# Minibinder design against a Haloarculaceae methyl-accepting chemotaxis protein

The starting design was a helical minibinder of 92 residues, modelled against a methyl-accepting chemotaxis protein from Haloarculaceae, or possibly one domain of it. All structures and binding effects described here were computed, and none was measured.

Target: MSHTTDADRETLGTTLSSLSKSADGLSRSVRQLNRAVDDLQLSTERWGENQRAASESLSRAADSLEPVSAGATSASASDSFAPADD

Starting design: SAEEFRRNVFEFIRNIIEVLKIFPSEEGLEIVRRLLRKTVEAEINKLRRSVKYLPPEEAKYAKMLFKAYDIIMEGKSPEEVVEKLEKLLEEN

Co-folded model of the target and the binder:
């Protein structure tokens, strides 16, 4: 354990500055880790929302008065312009 | 990266030890505590809740950081804090 001298006084100033810098660097590292965990949790929530939105869109399509819409996706069968091609 | 986080944790602990060796008084310890409450406490508290989701290497050094923080805030004297922090570094 060193006792305090004029050189130690100067060293204390630079050491406190180094501590402050390392605390800021540590805080940034910790924040990045926390954000990575937050992003993982948000991605899981968005996955659930996307599935619900897709389910809702499918339900709306099923509720339409045009059940033959699935038949319309085979529109090539009812093409009056170019049913045959080369 | 895990290695960068490890370096930041080790450098942080070494700098605290250095301050407390130069300024081994209750006033010095309180200055360190005040700085840490201002700069890192909120993020460390959030990390305590997140640690179970971290990859193993980052979780290891997060737990080391938690121990270091507790030693600093709960130590009864700067000499006790330094002794325990040095032991913590030796164990890792």
């Amino acid at each position: 354990m060193s006792h305090t001298t004029d050189a130690d006084r100067e060293t204390l100033g630079t050491t406190l500055s180094s501590l402050s810098k390392s605390a800021d660097g540590l805080s940034r590292s910790v924040r990045q880790l926390n954000r990575a965990v937050d992003d993982l949790q948000l991605s899981t929530e968005r996955w659930g929302e996307n599935q619900r939105a897709a389910s809702e869109s499918l339900s709306r399509a099923a509720d339409s008065l045009e059940p033959v819409s699935a038949g319309a996706t085979s529109a090539s069968a009812s093409d009056s312009f170019a049913p045959a091609d080369d | 990266s895990a290695e960068e986080f490890r370096r930041n944790v080790f450098e942080f602990i070494r700098n605290i030890i250095e301050v407390l060796k130069i300024f081994p008084s209750e006033e010095g310890l309180e200055i360190v505590r005040r700085l840490l409450r201002k700069t890192v406490e909120a993020e460390i508290n959030k990390l305590r809740r997140s640690v179970k989701y971290l990859p193993p290497e980052e979780a290891k050094y997060a737990k080391m950081l938690f121990k270091a923080y507790d030693i600093i805030m709960e130590g009864k004297s700067p000499e006790e804090v330094v002794e325990k922090l040095e032991k913590l570094l030796e164990e890792n």

The binder laid its first two helices along a helical stretch of the target, against a hydrophobic stripe formed by target L12, L16, L19, L26, V30, L33 and V37. Binder helix 1 ran from F5, beside target L33, to I22, beside target L12, and made hydrogen bonds to the flanking serines. Helix 2 ran the opposite way, with binder E43 and K46 forming salt bridges to target R31 and D38. Helix 3 added contacts through binder E58 and L65. Each mutant was made from the best design so far, called the reference, and compared with it.

1. The F5→K/N8→H mutant was built from the starting design and was predicted to be the weaker binder. In helix 1, F5 had rested on target L33, while N8 had touched target L26 and hydrogen-bonded to S29. The mutant could not be placed reliably, so its contacts were unknown. A charged lysine is plausibly a poor partner for leucine, but the histidine may also have contributed. Neither mutation was kept.

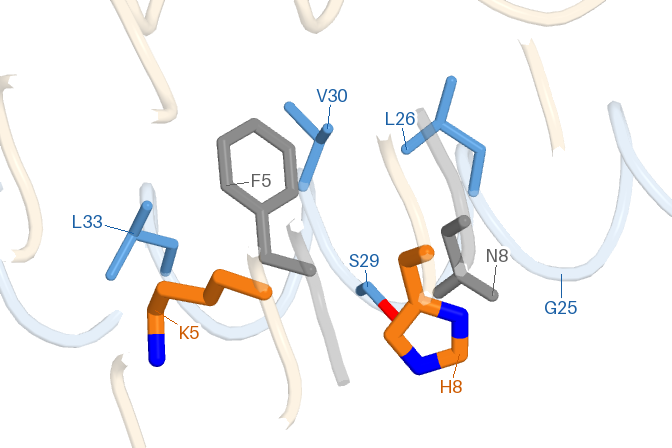
N8→H and F5→K near target L26, S29 and L33, with old side chains in gray, new ones in orange and target residues in blue. Dashes in these pictures mark polar contacts in a single prediction; only those that persist from model to model count as bonds in the text.

2. With N15→I/E58→K, the binder was expected to perform like the reference. N15 in helix 1 had hydrogen-bonded to target S22 and the backbone of S18. Isoleucine gave up those bonds but lay against target S18 and L19, so nonpolar contact may have compensated. In helix 3, lysine touched target L33 as glutamate had, suggesting that charge mattered little there. The reference stayed unchanged.

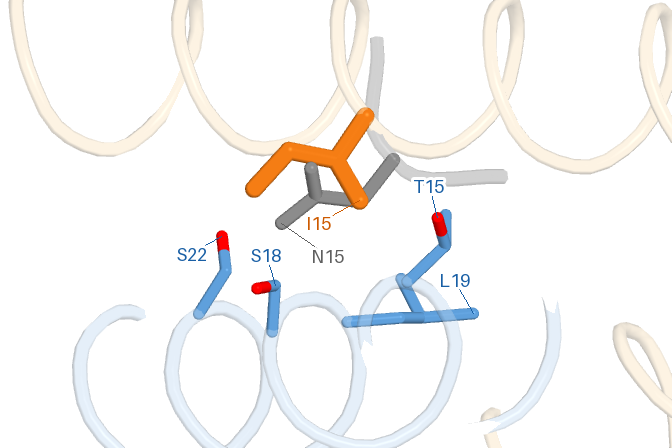
N15→I beside target S18, L19 and S22.

3. Predicted affinity following F12→H/K21→L/E43→L was about the same. Histidine at 12 kept the contact with target L26, reached A23 and hydrogen-bonded to S22. Position 21, also in helix 1, had no lasting target contact in either form. Leucine at 43 in helix 2 lost the salt bridge to target R31 and a hydrogen bond to N34, yet still covered V30 and R31 and also met S27. Gains and losses may have cancelled, and the mutations were set aside.

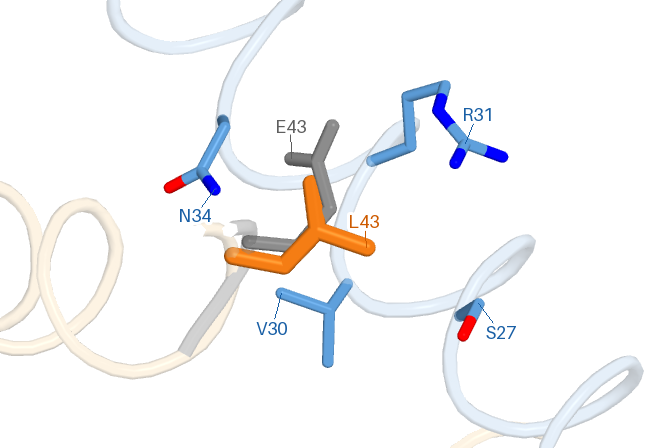
E43→L among target S27, V30, R31 and N34.

4. The E11→D/F23→L mutant was computed to bind neither more strongly nor more weakly than the reference. The shorter aspartate in helix 1 only grazed target S22, which glutamate had leaned on. In the loop after that helix, leucine took over the contact of F23 with target L12. Neither the reach of E11 nor the ring of F23 seemed essential, and the reference stood.

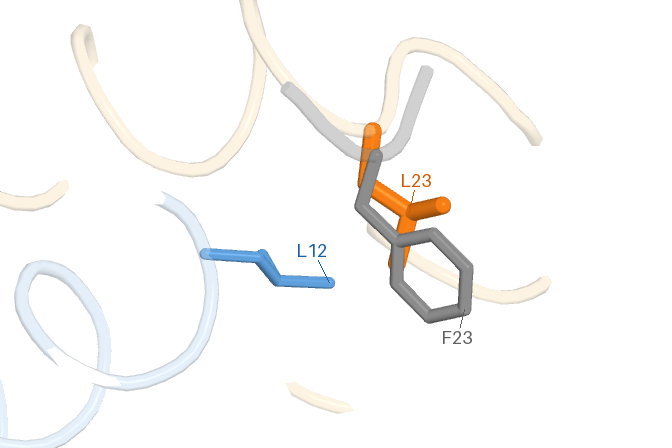
F23→L next to target L12.

5. Assessed by prediction, F12→Y/L35→V underperformed the reference. F12 had lain against target L26, and L35 in helix 2 against target L19. No dependable bound structure emerged. Tyrosine's hydroxyl may have fitted badly at the tip of the ring, or the shorter valine may have left a gap, but the effects could not be separated. Both mutations were dropped.

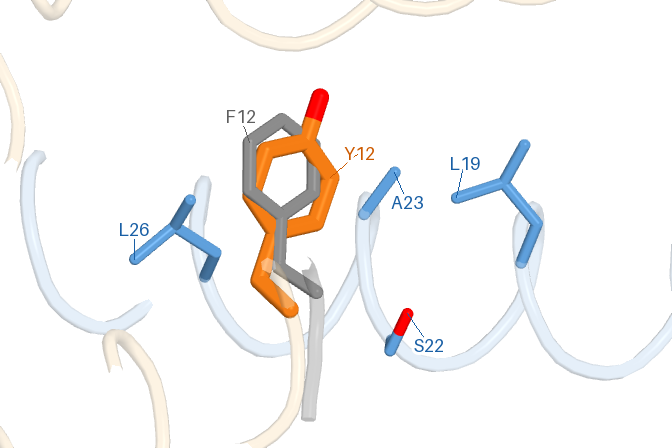
F12→Y near target L19, S22, A23 and L26.

6. Modelled affinity following N8→R/V9→L was higher. Arginine kept the hydrogen bond to target S29 and added one to the backbone of G25, although it came near the like charge of target R28. Leucine at 9 settled against target L26, which valine had scarcely reached, and binder F5 extended its contacts to target L26 and V30. The longer side chains together appeared to seat this end of helix 1 more fully. This mutant became the reference.

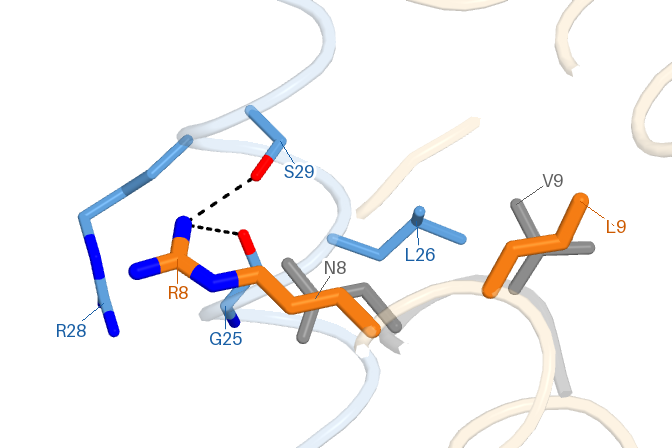
N8→R and V9→L with target G25, L26, R28 and S29.

7. Built on that reference, E11→T/I22→Y/K46→Y was the weaker binder in the prediction. E11 had touched target S22, I22 had fitted against target L12 and T15, and K46 had met target N34 and paired with D38. The mutant's position on the target was uncertain. Crowding at the end of helix 1 and loss of the salt bridge were both possible causes. The mutations were discarded.

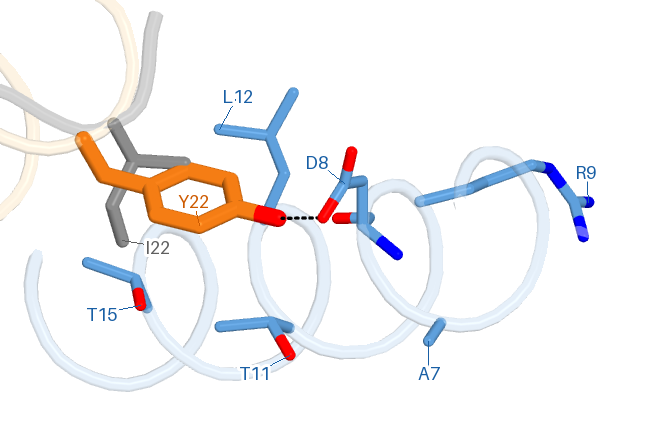
I22→Y near target D8, T11, L12 and T15.

8. L9→M/E43→F/K46→T was predicted to fall far short of the reference, and gave no trustworthy pose. It replaced the leucine against target L26 and removed the helix 2 partners of target R31 and D38. Since leucine had been tolerated at 43 in mutant 3, losing the R31 salt bridge alone was an unlikely explanation. A bulky ring there, or the combined losses, may have cost more. Nothing was carried forward.

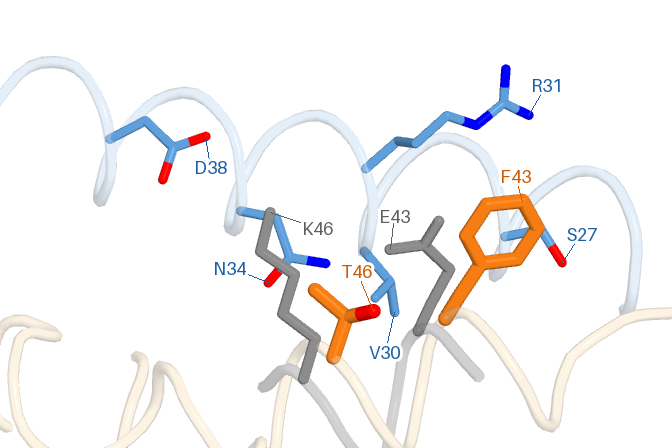
E43→F and K46→T facing target V30, R31, N34 and D38.

9. Computed affinity following F5→I/E11→V/L47→Q was much lower. F5 had spanned target L26, V30 and L33, L47 in helix 2 had lain against target V30, L33 and N34, and E11 had touched target S22. The mutant could not be confidently positioned. A smaller residue at 5 and a polar one at 47 probably weakened the same hydrophobic patch from both sides, though neither was tested alone. The reference was retained.

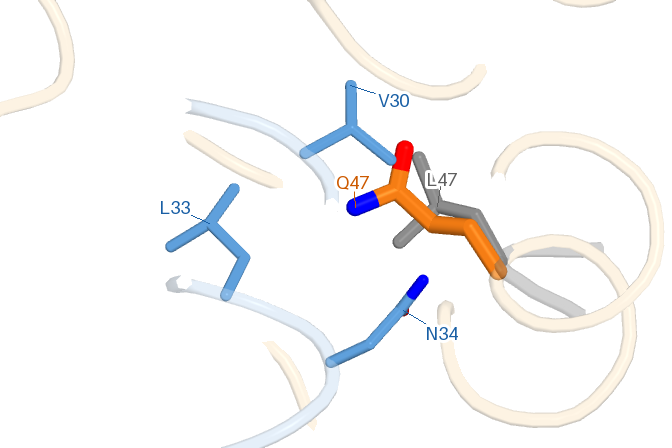
L47→Q beside target V30, L33 and N34.

10. The E18→R/Y53→A/L65→G mutant was expected to be by far the weaker binder. The original residues had contacted target T15, V37 and L26, respectively, and no reliable complex showed what replaced those contacts. Alanine and glycine removed much nonpolar surface, and glycine could also have destabilized helix 3. The part played by the charge reversal at 18 was unclear. None of these mutations was kept.

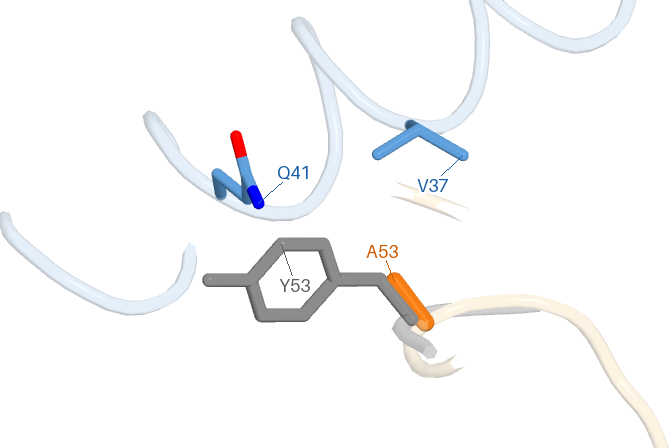
Y53→A near target V37 and Q41.

11. With N15→D/T39→A/V40→L, the binder outperformed the reference in the prediction. Aspartate hydrogen-bonded to target S18 and S22, whereas asparagine had reached S18 through its backbone. Serine hydroxyls are natural donors for a carboxylate. In helix 2, alanine kept the backbone hydrogen bond to target S27, and leucine at 40 traded contact with target A23 for L26, adding to the hydrophobic cluster there. All three mutations entered the reference.

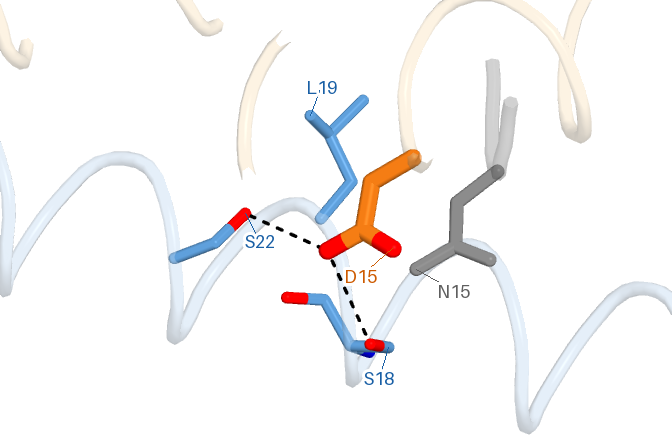
N15→D with target S18, L19 and S22.

12. Predicted affinity following D15→N/E18→D/F23→Q was essentially unchanged. Asparagine resumed its earlier hydrogen bonds, aspartate at 18 hardly reached target T15, and glutamine still lay against target L12. Binder V32 lost touch with target L19. Because reverting position 15 cost nothing evident in this combination, the previous gain may have owed more to positions 39 and 40. The reference was kept.

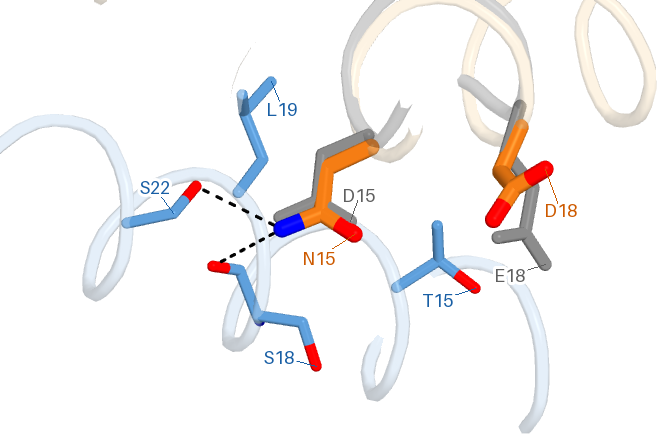
D15→N and E18→D beside target T15, S18, L19 and S22.

13. The E11→D/E43→P mutant was modelled as a much weaker binder. Aspartate left target S22 and just brushed S29. Proline lost the contacts with target V30 and R31 and the hydrogen bonds to N34, only skimming N34 and V37. Binder R8 and S50 also lost hydrogen bonds, to target G25 and N34, suggesting a shifted pose. E11→D had been tolerated in mutant 4, so the likelier cause was proline, which disrupts a helix's backbone hydrogen bonding. Both mutations were dropped.

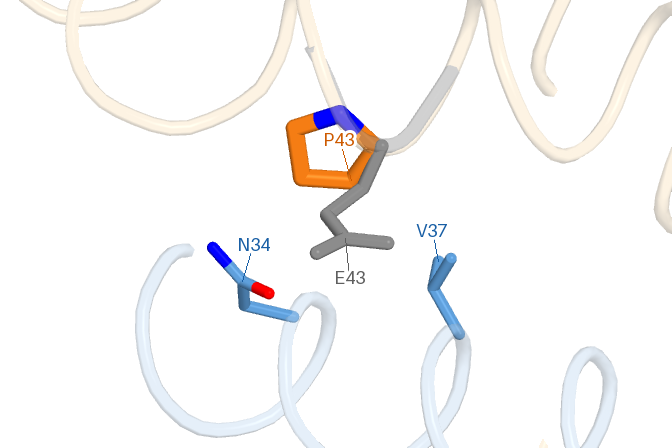
E43→P near target N34 and V37, with the previous binder laid onto the new pose.

14. I16→A/L35→I was predicted to outperform the reference. Alanine in helix 1 largely gave up the contact with target L19. Position 35, which by then had been touching target S20, met L19 as isoleucine, and binder A39 gained contact with target A23. Less bulk at 16 may have let helix 2 settle closer, although the contacts did not establish this. The pair was carried forward.

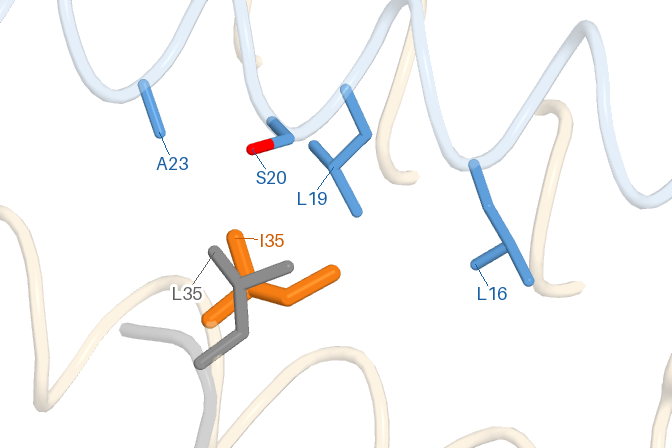
L35→I among target L16, L19, S20 and A23.

15. Computed affinity following G28→V/S50→V was higher. In helix 2, G28 had made no stable target contact, whereas valine reached target L12. Valine at 50 met target V37 as serine had, but with a nonpolar side chain. Binder I22 moved from target T15 to T11, F23 gained target D8 and T11, and binder V19 and I35 lost target L19. Better cover at both ends of the stripe plausibly outweighed those losses. This mutant became the reference.

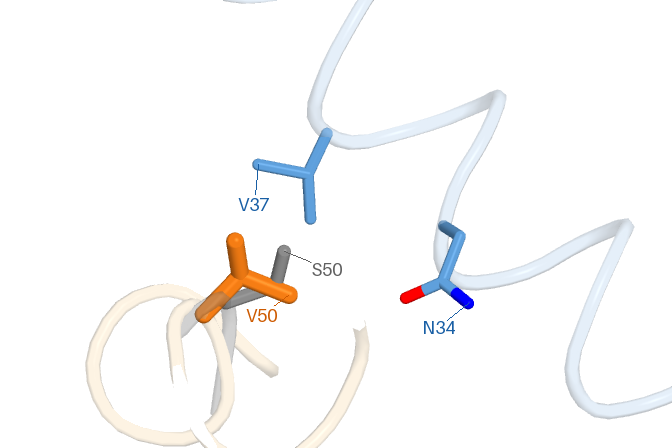
S50→V next to target N34 and V37.

16. The L9→F/F12→Y/V19→P mutant was predicted to bind far more weakly than the reference. Phenylalanine at 9 made only glancing contact with target L26, and tyrosine at 12 kept L26 but lost target L19 and A23. Proline still touched target T15 and L16, yet may have distorted helix 1. Consistent with a displaced helix, binder R8 and D15 lost their hydrogen bonds to target G25 and S18. The mutations were not kept.

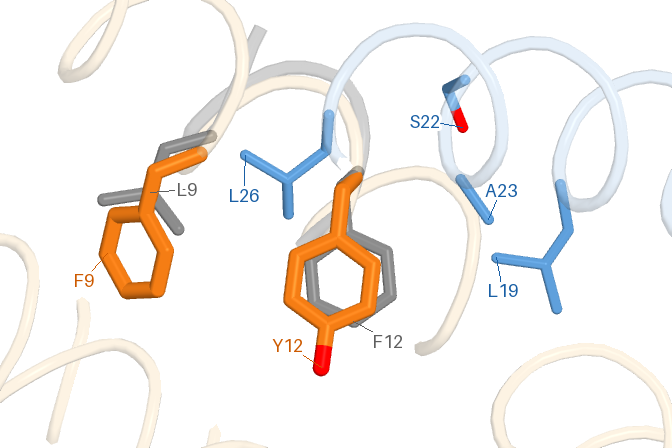
F12→Y and L9→F near target L19, S22, A23 and L26.

The best design overall was mutant 15, carrying N8→R/V9→L/N15→D/I16→A/G28→V/L35→I/T39→A/V40→L/S50→V. It was predicted to bind far better than the starting design, and its interface was modelled with confidence.

Final design: SAEEFRRRLFEFIRDAIEVLKIFPSEEVLEIVRRILRKALEAEINKLRRVVKYLPPEEAKYAKMLFKAYDIIMEGKSPEEVVEKLEKLLEEN

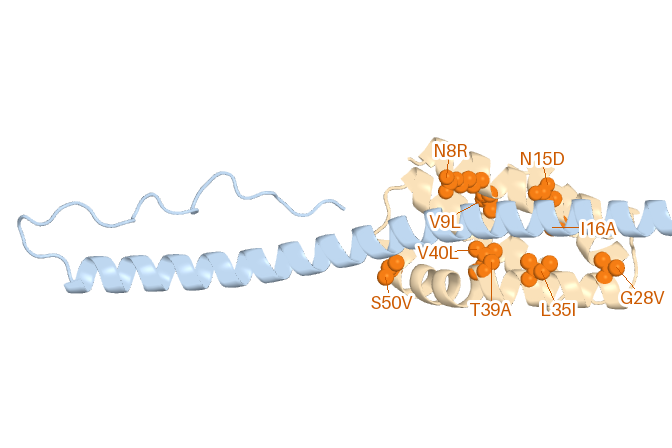
The final complex, with the target in pale blue, the binder in pale orange and side chains that differ from the start as orange spheres.

The predictions favored continuous nonpolar cover of the target's hydrophobic stripe, though every trial combined mutations and so left individual effects inferred. Binder F5, L9, F12, L40, L47 and L65 carried the central patch at target L26, V30 and L33. Medium-sized aliphatic residues at binder positions 19, 28, 31, 32, 35 and 36 suited target L12, L16 and L19, with small alanines at binder 16 and 39. Binder V50 and Y53 covered target V37.

Along the polar edges, the favored design used R8 for target G25 and S29, D15 for target S18 and S22, and E43 for target R31 and N34. Binder positions 15, 23 and 58 tolerated quite different side chains, and 43 accepted leucine. Changes to avoid, as seen in combinations predicted to bind less well, were proline within the contacting helices, polar or smaller residues at 5 and 47, tyrosine at 12 or 22, phenylalanine at 9 or 43, replacement of K46, and truncation of Y53 and L65.